Scientist: The target is alpha-D-ribose 1-methylphosphonate 5-triphosphate synthase subunit PhnL, from Ruegeria.

Target sequence: MIELINVSKSFTLHNQGSAVIPVMQGASLNVAAGECVALTGASGAGKSTLMRVVYGNYLAASGRVLVGGLDVAKAEPREILALRRETLGYVSQFLRVVPRVPTLEVVAEPLLAVGCDKQAALDKAAGLLRRLNIPERLWSLSPTTFSGGEQQRVNIARGFAHDYPAMLLDEPTASLDAQNRETVLSLIEEAKERGAAIVGIFHDVEARNRVCDREINVSEFTPGMVA

Starting minibinder: QRNYRVLEFDSKTELLDEIYFFLEDFLNNEYIDVDNFEEFLLSIRDPGDGKDLPKQLARLVNKNRDKSKKEIVKLFKEFIEKFQ

Predicted starting complex, target first:
Amino acid sequence: MIELINVSKSFTLHNQGSAVIPVMQGASLNVAAGECVALTGASGAGKSTLMRVVYGNYLAASGRVLVGGLDVAKAEPREILALRRETLGYVSQFLRVVPRVPTLEVVAEPLLAVGCDKQAALDKAAGLLRRLNIPERLWSLSPTTFSGGEQQRVNIARGFAHDYPAMLLDEPTASLDAQNRETVLSLIEEAKERGAAIVGIFHDVEARNRVCDREINVSEFTPGMVA
Amino acid sequence: QRNYRVLEFDSKTELLDEIYFFLEDFLNNEYIDVDNFEEFLLSIRDPGDGKDLPKQLARLVNKNRDKSKKEIVKLFKEFIEKFQ
């Protein structure tokens, strides 16, 4: 479902004489349907860089990045957007919302984007908000004023609304209490049972050991660092 | 050699989604500086409502380029929350 074939990434530093800094070289990996792979390695080793190359934010310098058969490294912009709507979900640290949109609609939006019936989308969104302990009185409010923990739970609910065949998860249990952490881990397990291919970053070792099938140390892809 | 892919958006939701990803990256990635951030914003095409949010955000970056990344991100979120 997710495959990297000899992928490299560099950053150009415009303020420093257009210096080119390689951050990832020769990255190859494969994530099968129903498999959850943890990215490990020191802070700054390129975990987030790899995920953003897969999601299409970063332009890979070389190699192939296959998601559901689409080569993201060479895909047209419209193909990337279609991939993100239908196939590839991303749960990041920021809740990304249109201002003044009620929380229930924020969570339902990914389902509406793939043509789900409106009432069915709202019903599923409500179920996720209940599981993540967002009180019903908050559902009609915009989540922009919620606490960080509440925003993270809304972010998770939105990320799991549509049943994506592939998912990228950036520390999805961060800043959660034990009850909500358990719910997020259960959502990940349910996605795996449905056949989702998952790449995740988990600071929490117990969470990682529970939901991940194997680890990939991204330091192995650091230019000039591995013999 | 571009750091970022240029995308074309069909909706304001998709545009904002990409902007928030970029804000997160700007805040957390040492290789992304203010010039990269402005370059990205100027490369985005608003889906045609005439308000051109990316251009307005690019101007906000220029007015505040001496501030920390954390301060710039805070200003962006405040601006977006008020923007229709």

All structures and verdicts on binding here are computed predictions, not measurements. The first candidate carries E8P. How does it fare?

Colleague: It is predicted to bind better and becomes the parent. In the binder's opening loop, E8 only grazes target P77, R78 and L81. Proline settles against all three, and neighboring binder L7 picks up target L81. A compact nonpolar ring probably suits this patch, and may also stiffen the loop.

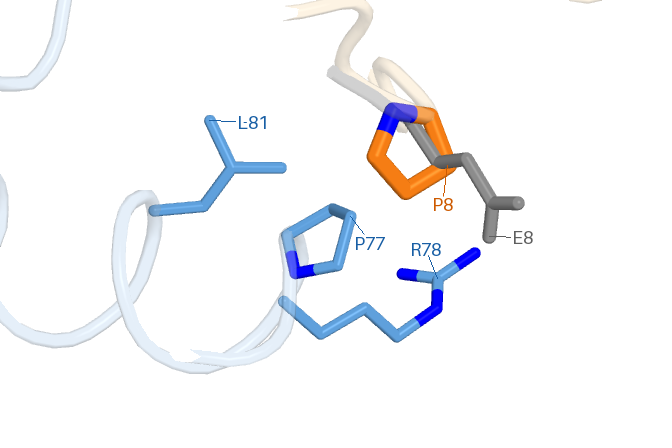
E8P beside target P77, R78 and L81, with the old side chain in gray, the new one in orange and target residues in blue. Only one of the repeated predictions is pictured each time, with dashes for its possible hydrogen bonds; the text counts only contacts that most of the models share.

Scientist: What about F21M, in the binder's first helix?

Colleague: That swap is computed to be favorable, so it carries forward. Methionine keeps the backbone hydrogen bond to target R52 and the contacts with Y55, Y90 and R96, while trading S92 for N57. Binder F22 also comes to rest against target Y58. A flexible chain may fit this partly polar site more easily than a rigid ring.

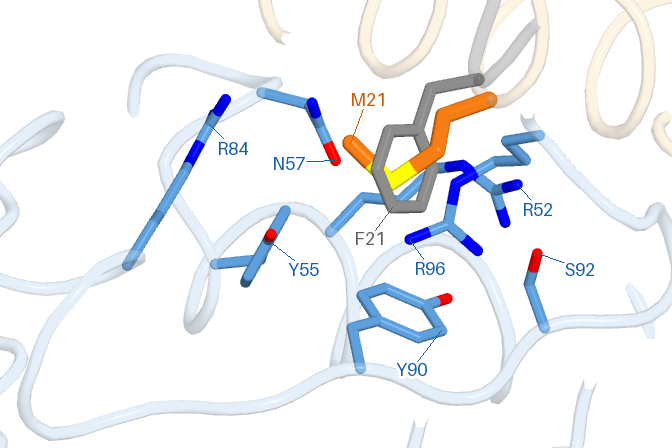
F21M among target R52, Y55, N57, R84, Y90, S92 and R96.

Scientist: And K12I, near the start of that helix?

Colleague: The candidate is predicted to bind worse, and the parent stays. Binder K12 lies against target V98, whereas isoleucine makes no lasting contact. Lysine's long carbon stem may reach a surface that the shorter side chain, branched close to the backbone, misses.

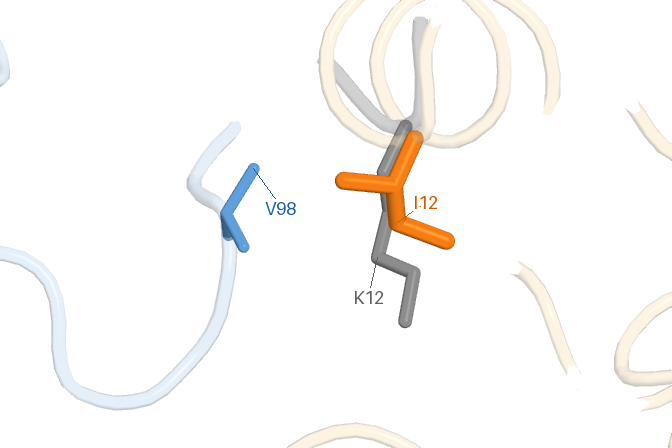
K12I with target V98.

Scientist: What does E30D do, in the loop after the first helix?

Colleague: It is computed to be unfavorable and is dropped. Neither residue touches the target consistently, so direct contacts don't explain it. Next door, binder Y31 loses target I21 and gains a hydrogen bond to T49, which may reflect a shifted loop.

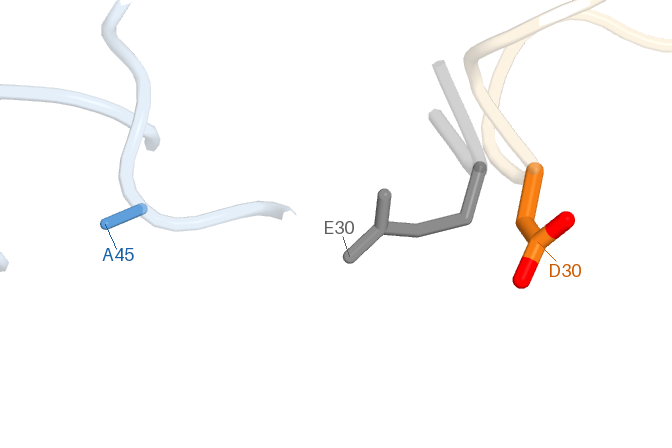
E30D with target A45.

Scientist: Back in the opening loop, how does R5L come out?

Colleague: It is predicted to bind worse, so arginine stays. Binder R5 hydrogen-bonds to the backbone of target G56, V72, A73 and A75 while lying against L59 and I80. Leucine keeps those nonpolar contacts and adds one with G56, but its side chain cannot donate hydrogen bonds. Losing that polar anchor is the likely cost.

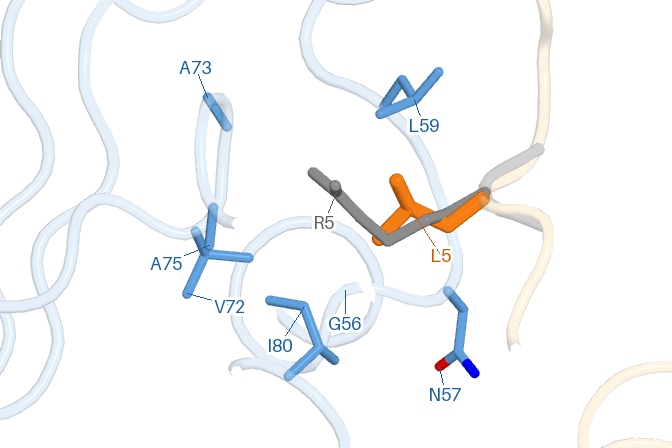
R5L among target G56, N57, L59, V72, A73, A75 and I80.

Scientist: Suppose E24A, D25R and L27Y go into the first helix together?

Colleague: That candidate is predicted to bind far worse and is set aside. In the parent, binder E24 and D25 both form salt bridges with target R52. E24 also hydrogen-bonds along target S92 to F94, D25 bonds to S48 and Y58, and binder L27 leans on F94. The new placement is too uncertain to describe contacts. Removing both acids and putting a positive charge near target R52 is a plausible cause, but no single swap can be blamed.

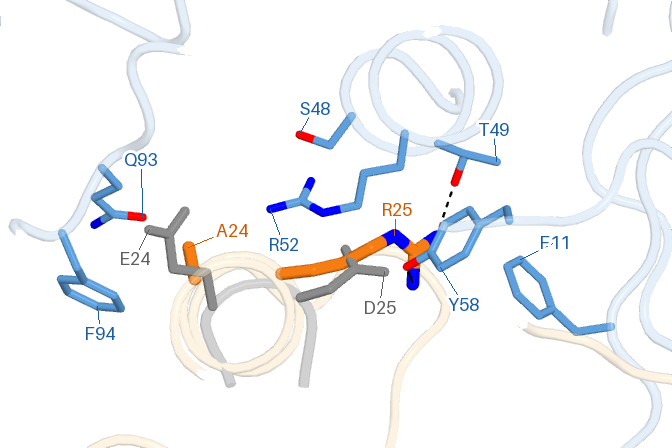
D25R and E24A near target F11, S48, T49, R52, Y58, Q93 and F94.

Scientist: What happens with R5F?

Colleague: The swap is computed to be strongly unfavorable, and the parent stands. The ring touches target G56, Y58, L59, A73 and I80, and the backbone bond to N57 survives. Yet arginine's side-chain hydrogen bonds vanish, as with leucine. Broader nonpolar contact apparently cannot replace them.

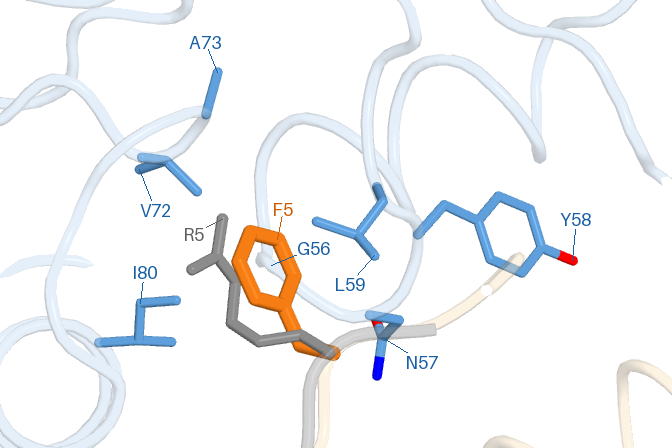
R5F among target G56, N57, Y58, L59, V72, A73 and I80.

Scientist: The next candidate combines N3H and V6P in the opening loop with K12L in the first helix. What is the verdict?

Colleague: It is predicted to bind better, and all three swaps enter the parent. Binder H3 keeps asparagine's contacts with target F11 and L59, and bonds to K9 through its side chain instead of its backbone. P6, like valine, only brushes target P77. L12 preserves the contact with target V98 that isoleucine loses. These modest changes don't clearly explain the gain, and the credit belongs to the combination.

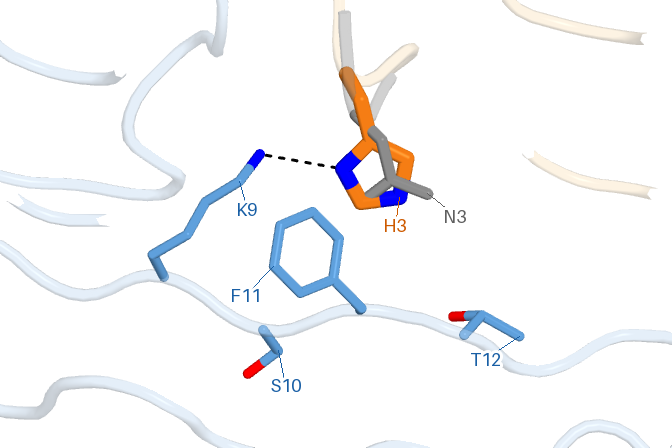
N3H beside target K9, S10, F11 and T12.

Scientist: How about E18K, midway along the first helix?

Colleague: It is predicted to bind much worse, so it goes no further. Binder E18 hydrogen-bonds to target N57 and forms a salt bridge with R84, while lysine finds no stable partner. Binder D10 also loses its bridge to target R85. These arginines probably favor an acid and repel a positive charge.

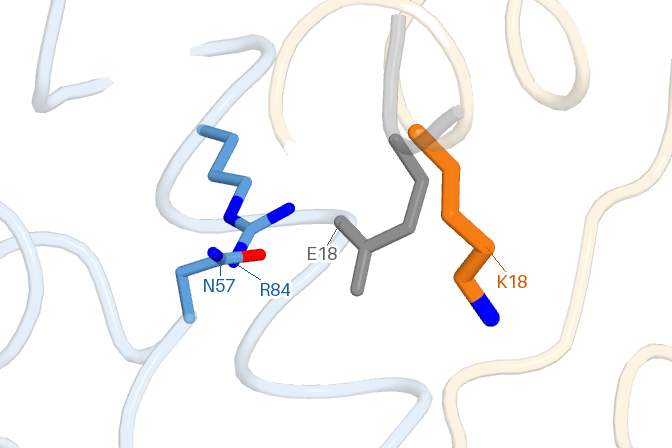
E18K with target N57 and R84.

Scientist: And D35E, in the second helix?

Colleague: Predicted binding is about the same, and the parent keeps aspartate. Binder D35 skims target N15, while the longer glutamate reaches H14. With either acid tolerated, this looks like a peripheral position.

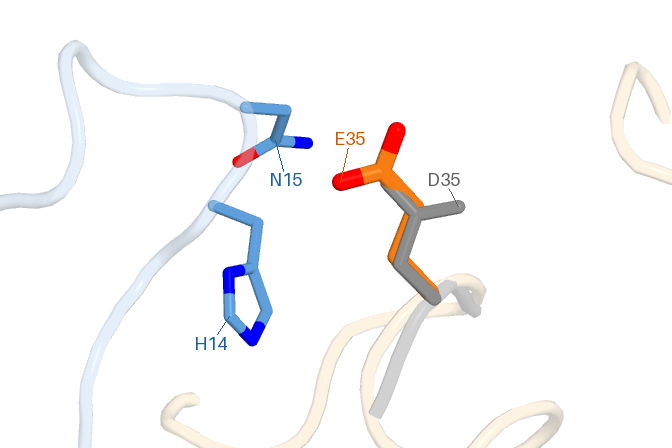
D35E beside target H14 and N15.

Scientist: What comes of R5M with L23F and N28K, the latter two in the first helix?

Colleague: Together they are computed to be strongly unfavorable, and none is kept. Binder M5 still meets target L59 and I80, but loses P77 and arginine's hydrogen bonds to the V72 and A75 backbone. F23 gives up leucine's contact with target F94, while K28 retains asparagine's bond to Q93. The losses at binder position 5 or 23 could each matter, and this candidate cannot separate them.

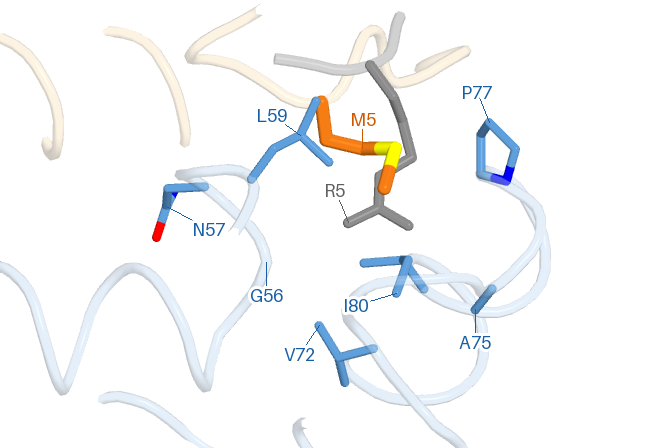
R5M among target G56, N57, L59, V72, A75, P77 and I80.

Scientist: Take Y4F and R5Q in the opening loop, plus D17E in the first helix. Where does that land?

Colleague: It is predicted to bind far worse, leaving the parent in place. Binder F4 meets target F11 and Y58, where tyrosine only skirts N57 and L59. Q5 lacks arginine's bonds to the target V72 and A75 backbone. E17 trades aspartate's hydrogen bond to target Y55 and salt bridge with R96 for a bridge with R158, though it still touches R96. The lost arginine anchor is a suspect, but the effects are entangled.

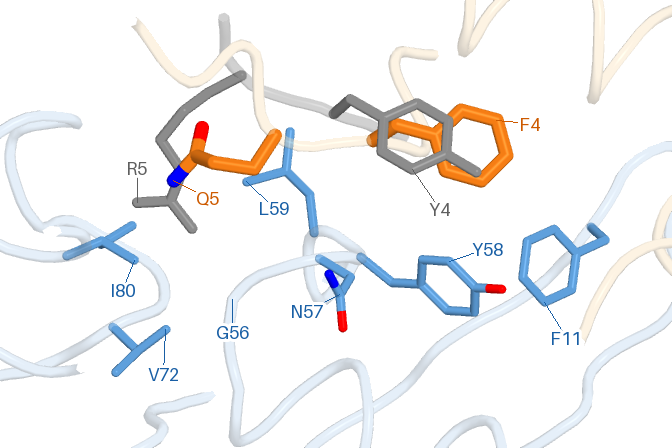
R5Q and Y4F among target F11, G56, N57, Y58, L59, V72 and I80.

Scientist: And R5Q alongside Y20Q in the first helix and N29F in the loop after it?

Colleague: This set is also computed to be strongly unfavorable and is discarded. Here binder Q5 bonds to the target A75 backbone but misses V72 and P77. Q20 stays against target R96, as tyrosine does, and adds a bond to the V97 backbone. F29 touches target S48 where asparagine touches A45. Glutamine may only partly imitate the longer, charged arginine, although the other swaps could contribute.

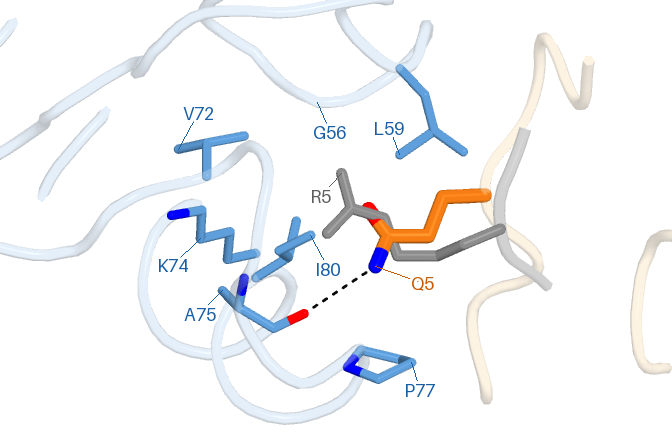
R5Q among target G56, L59, V72, K74, A75, P77 and I80.

Scientist: What does Y4F do alone?

Colleague: It is predicted to bind worse, so tyrosine remains. Without the hydroxyl, the ring rests on target Y58 instead of lightly touching N57 and L59. Farther away, binder D17 loses its bond to target Y55 and M21 loses side-chain contact with R52, though other contacts appear. The local change offers no clear explanation.

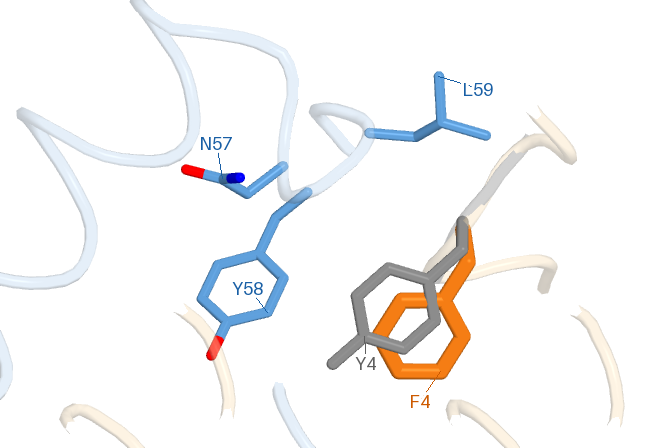
Y4F beside target N57, Y58 and L59.

Scientist: How does E14D fare, early in the first helix?

Colleague: It is computed to be unfavorable and is not adopted. Binder E14 forms a salt bridge with target R85, whereas aspartate holds no regular contact. Binder D10 loses its bridge to R85 too. The charge is unchanged, so the likely problem is reach: aspartate is one carbon shorter.

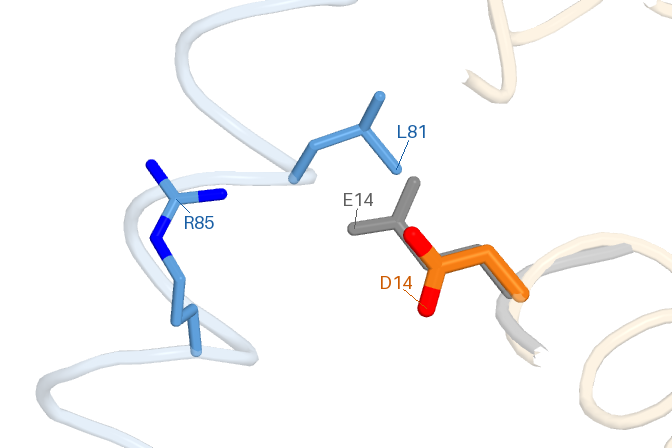
E14D with target L81 and R85.

Scientist: And Y31F, in the loop after the first helix?

Colleague: It is computed to be roughly neutral, and the parent is unchanged. Both rings nestle against target F11, I21, V23 and A45. The ring appears to do the work, with little help from the hydroxyl.

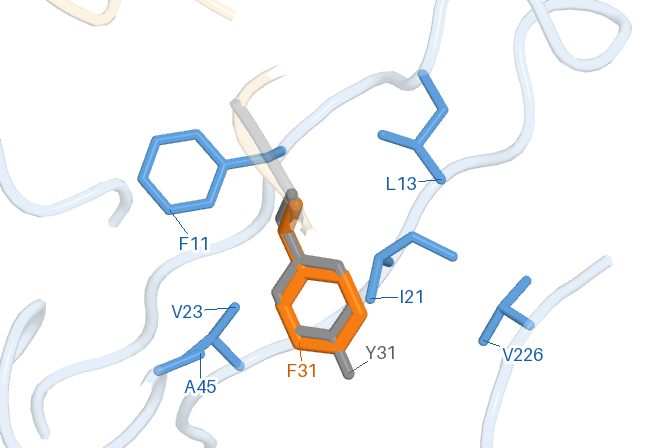
Y31F among target F11, L13, I21, V23, A45 and V226.

Scientist: Which design comes out best overall?

Colleague: The one carrying N3H, V6P, E8P, K12L and F21M. It is predicted to bind far better than the start, with a confidently modelled interface.

Final sequence: QRHYRPLPFDSLTELLDEIYMFLEDFLNNEYIDVDNFEEFLLSIRDPGDGKDLPKQLARLVNKNRDKSKKEIVKLFKEFIEKFQ

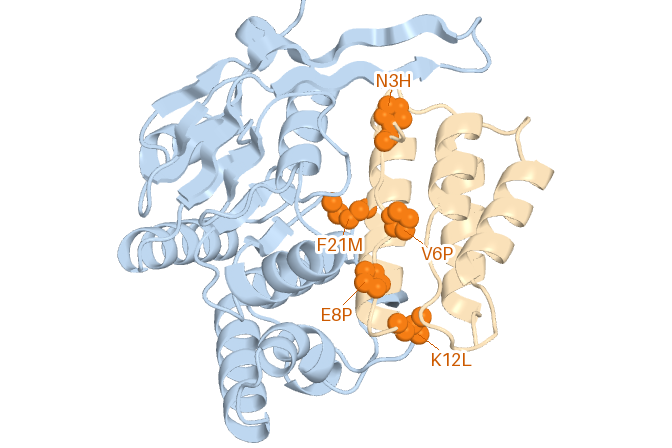
The final complex, with the target in pale blue, the binder in pale orange and side chains that differ from the start as orange spheres.

Scientist: So what does this target want from a binder?

Colleague: The predictions favor acids facing its arginines: binder E14 at target R85 and E18 at R84. Binder D10, D17, E24 and D25 extend that pattern, though none is tested alone. In the opening loop they favor arginine at binder position 5, apparently to hydrogen-bond with the target backbone around V72 and A75, along with tyrosine at 4 and proline at 8.

Nonpolar contacts seem to depend on shape. The favored design has binder methionine 21 against target Y55 and Y90, leucine 12 against V98, leucines 23 and 27 against F94, and an aromatic ring at 31 against F11, I21 and V23, where tyrosine or phenylalanine serves.

The predictions argue against replacing binder R5, reversing the charge at 18, shortening the glutamates at 14 or 30, putting isoleucine at 12, or changing 24, 25 and 27 together to alanine, arginine and tyrosine.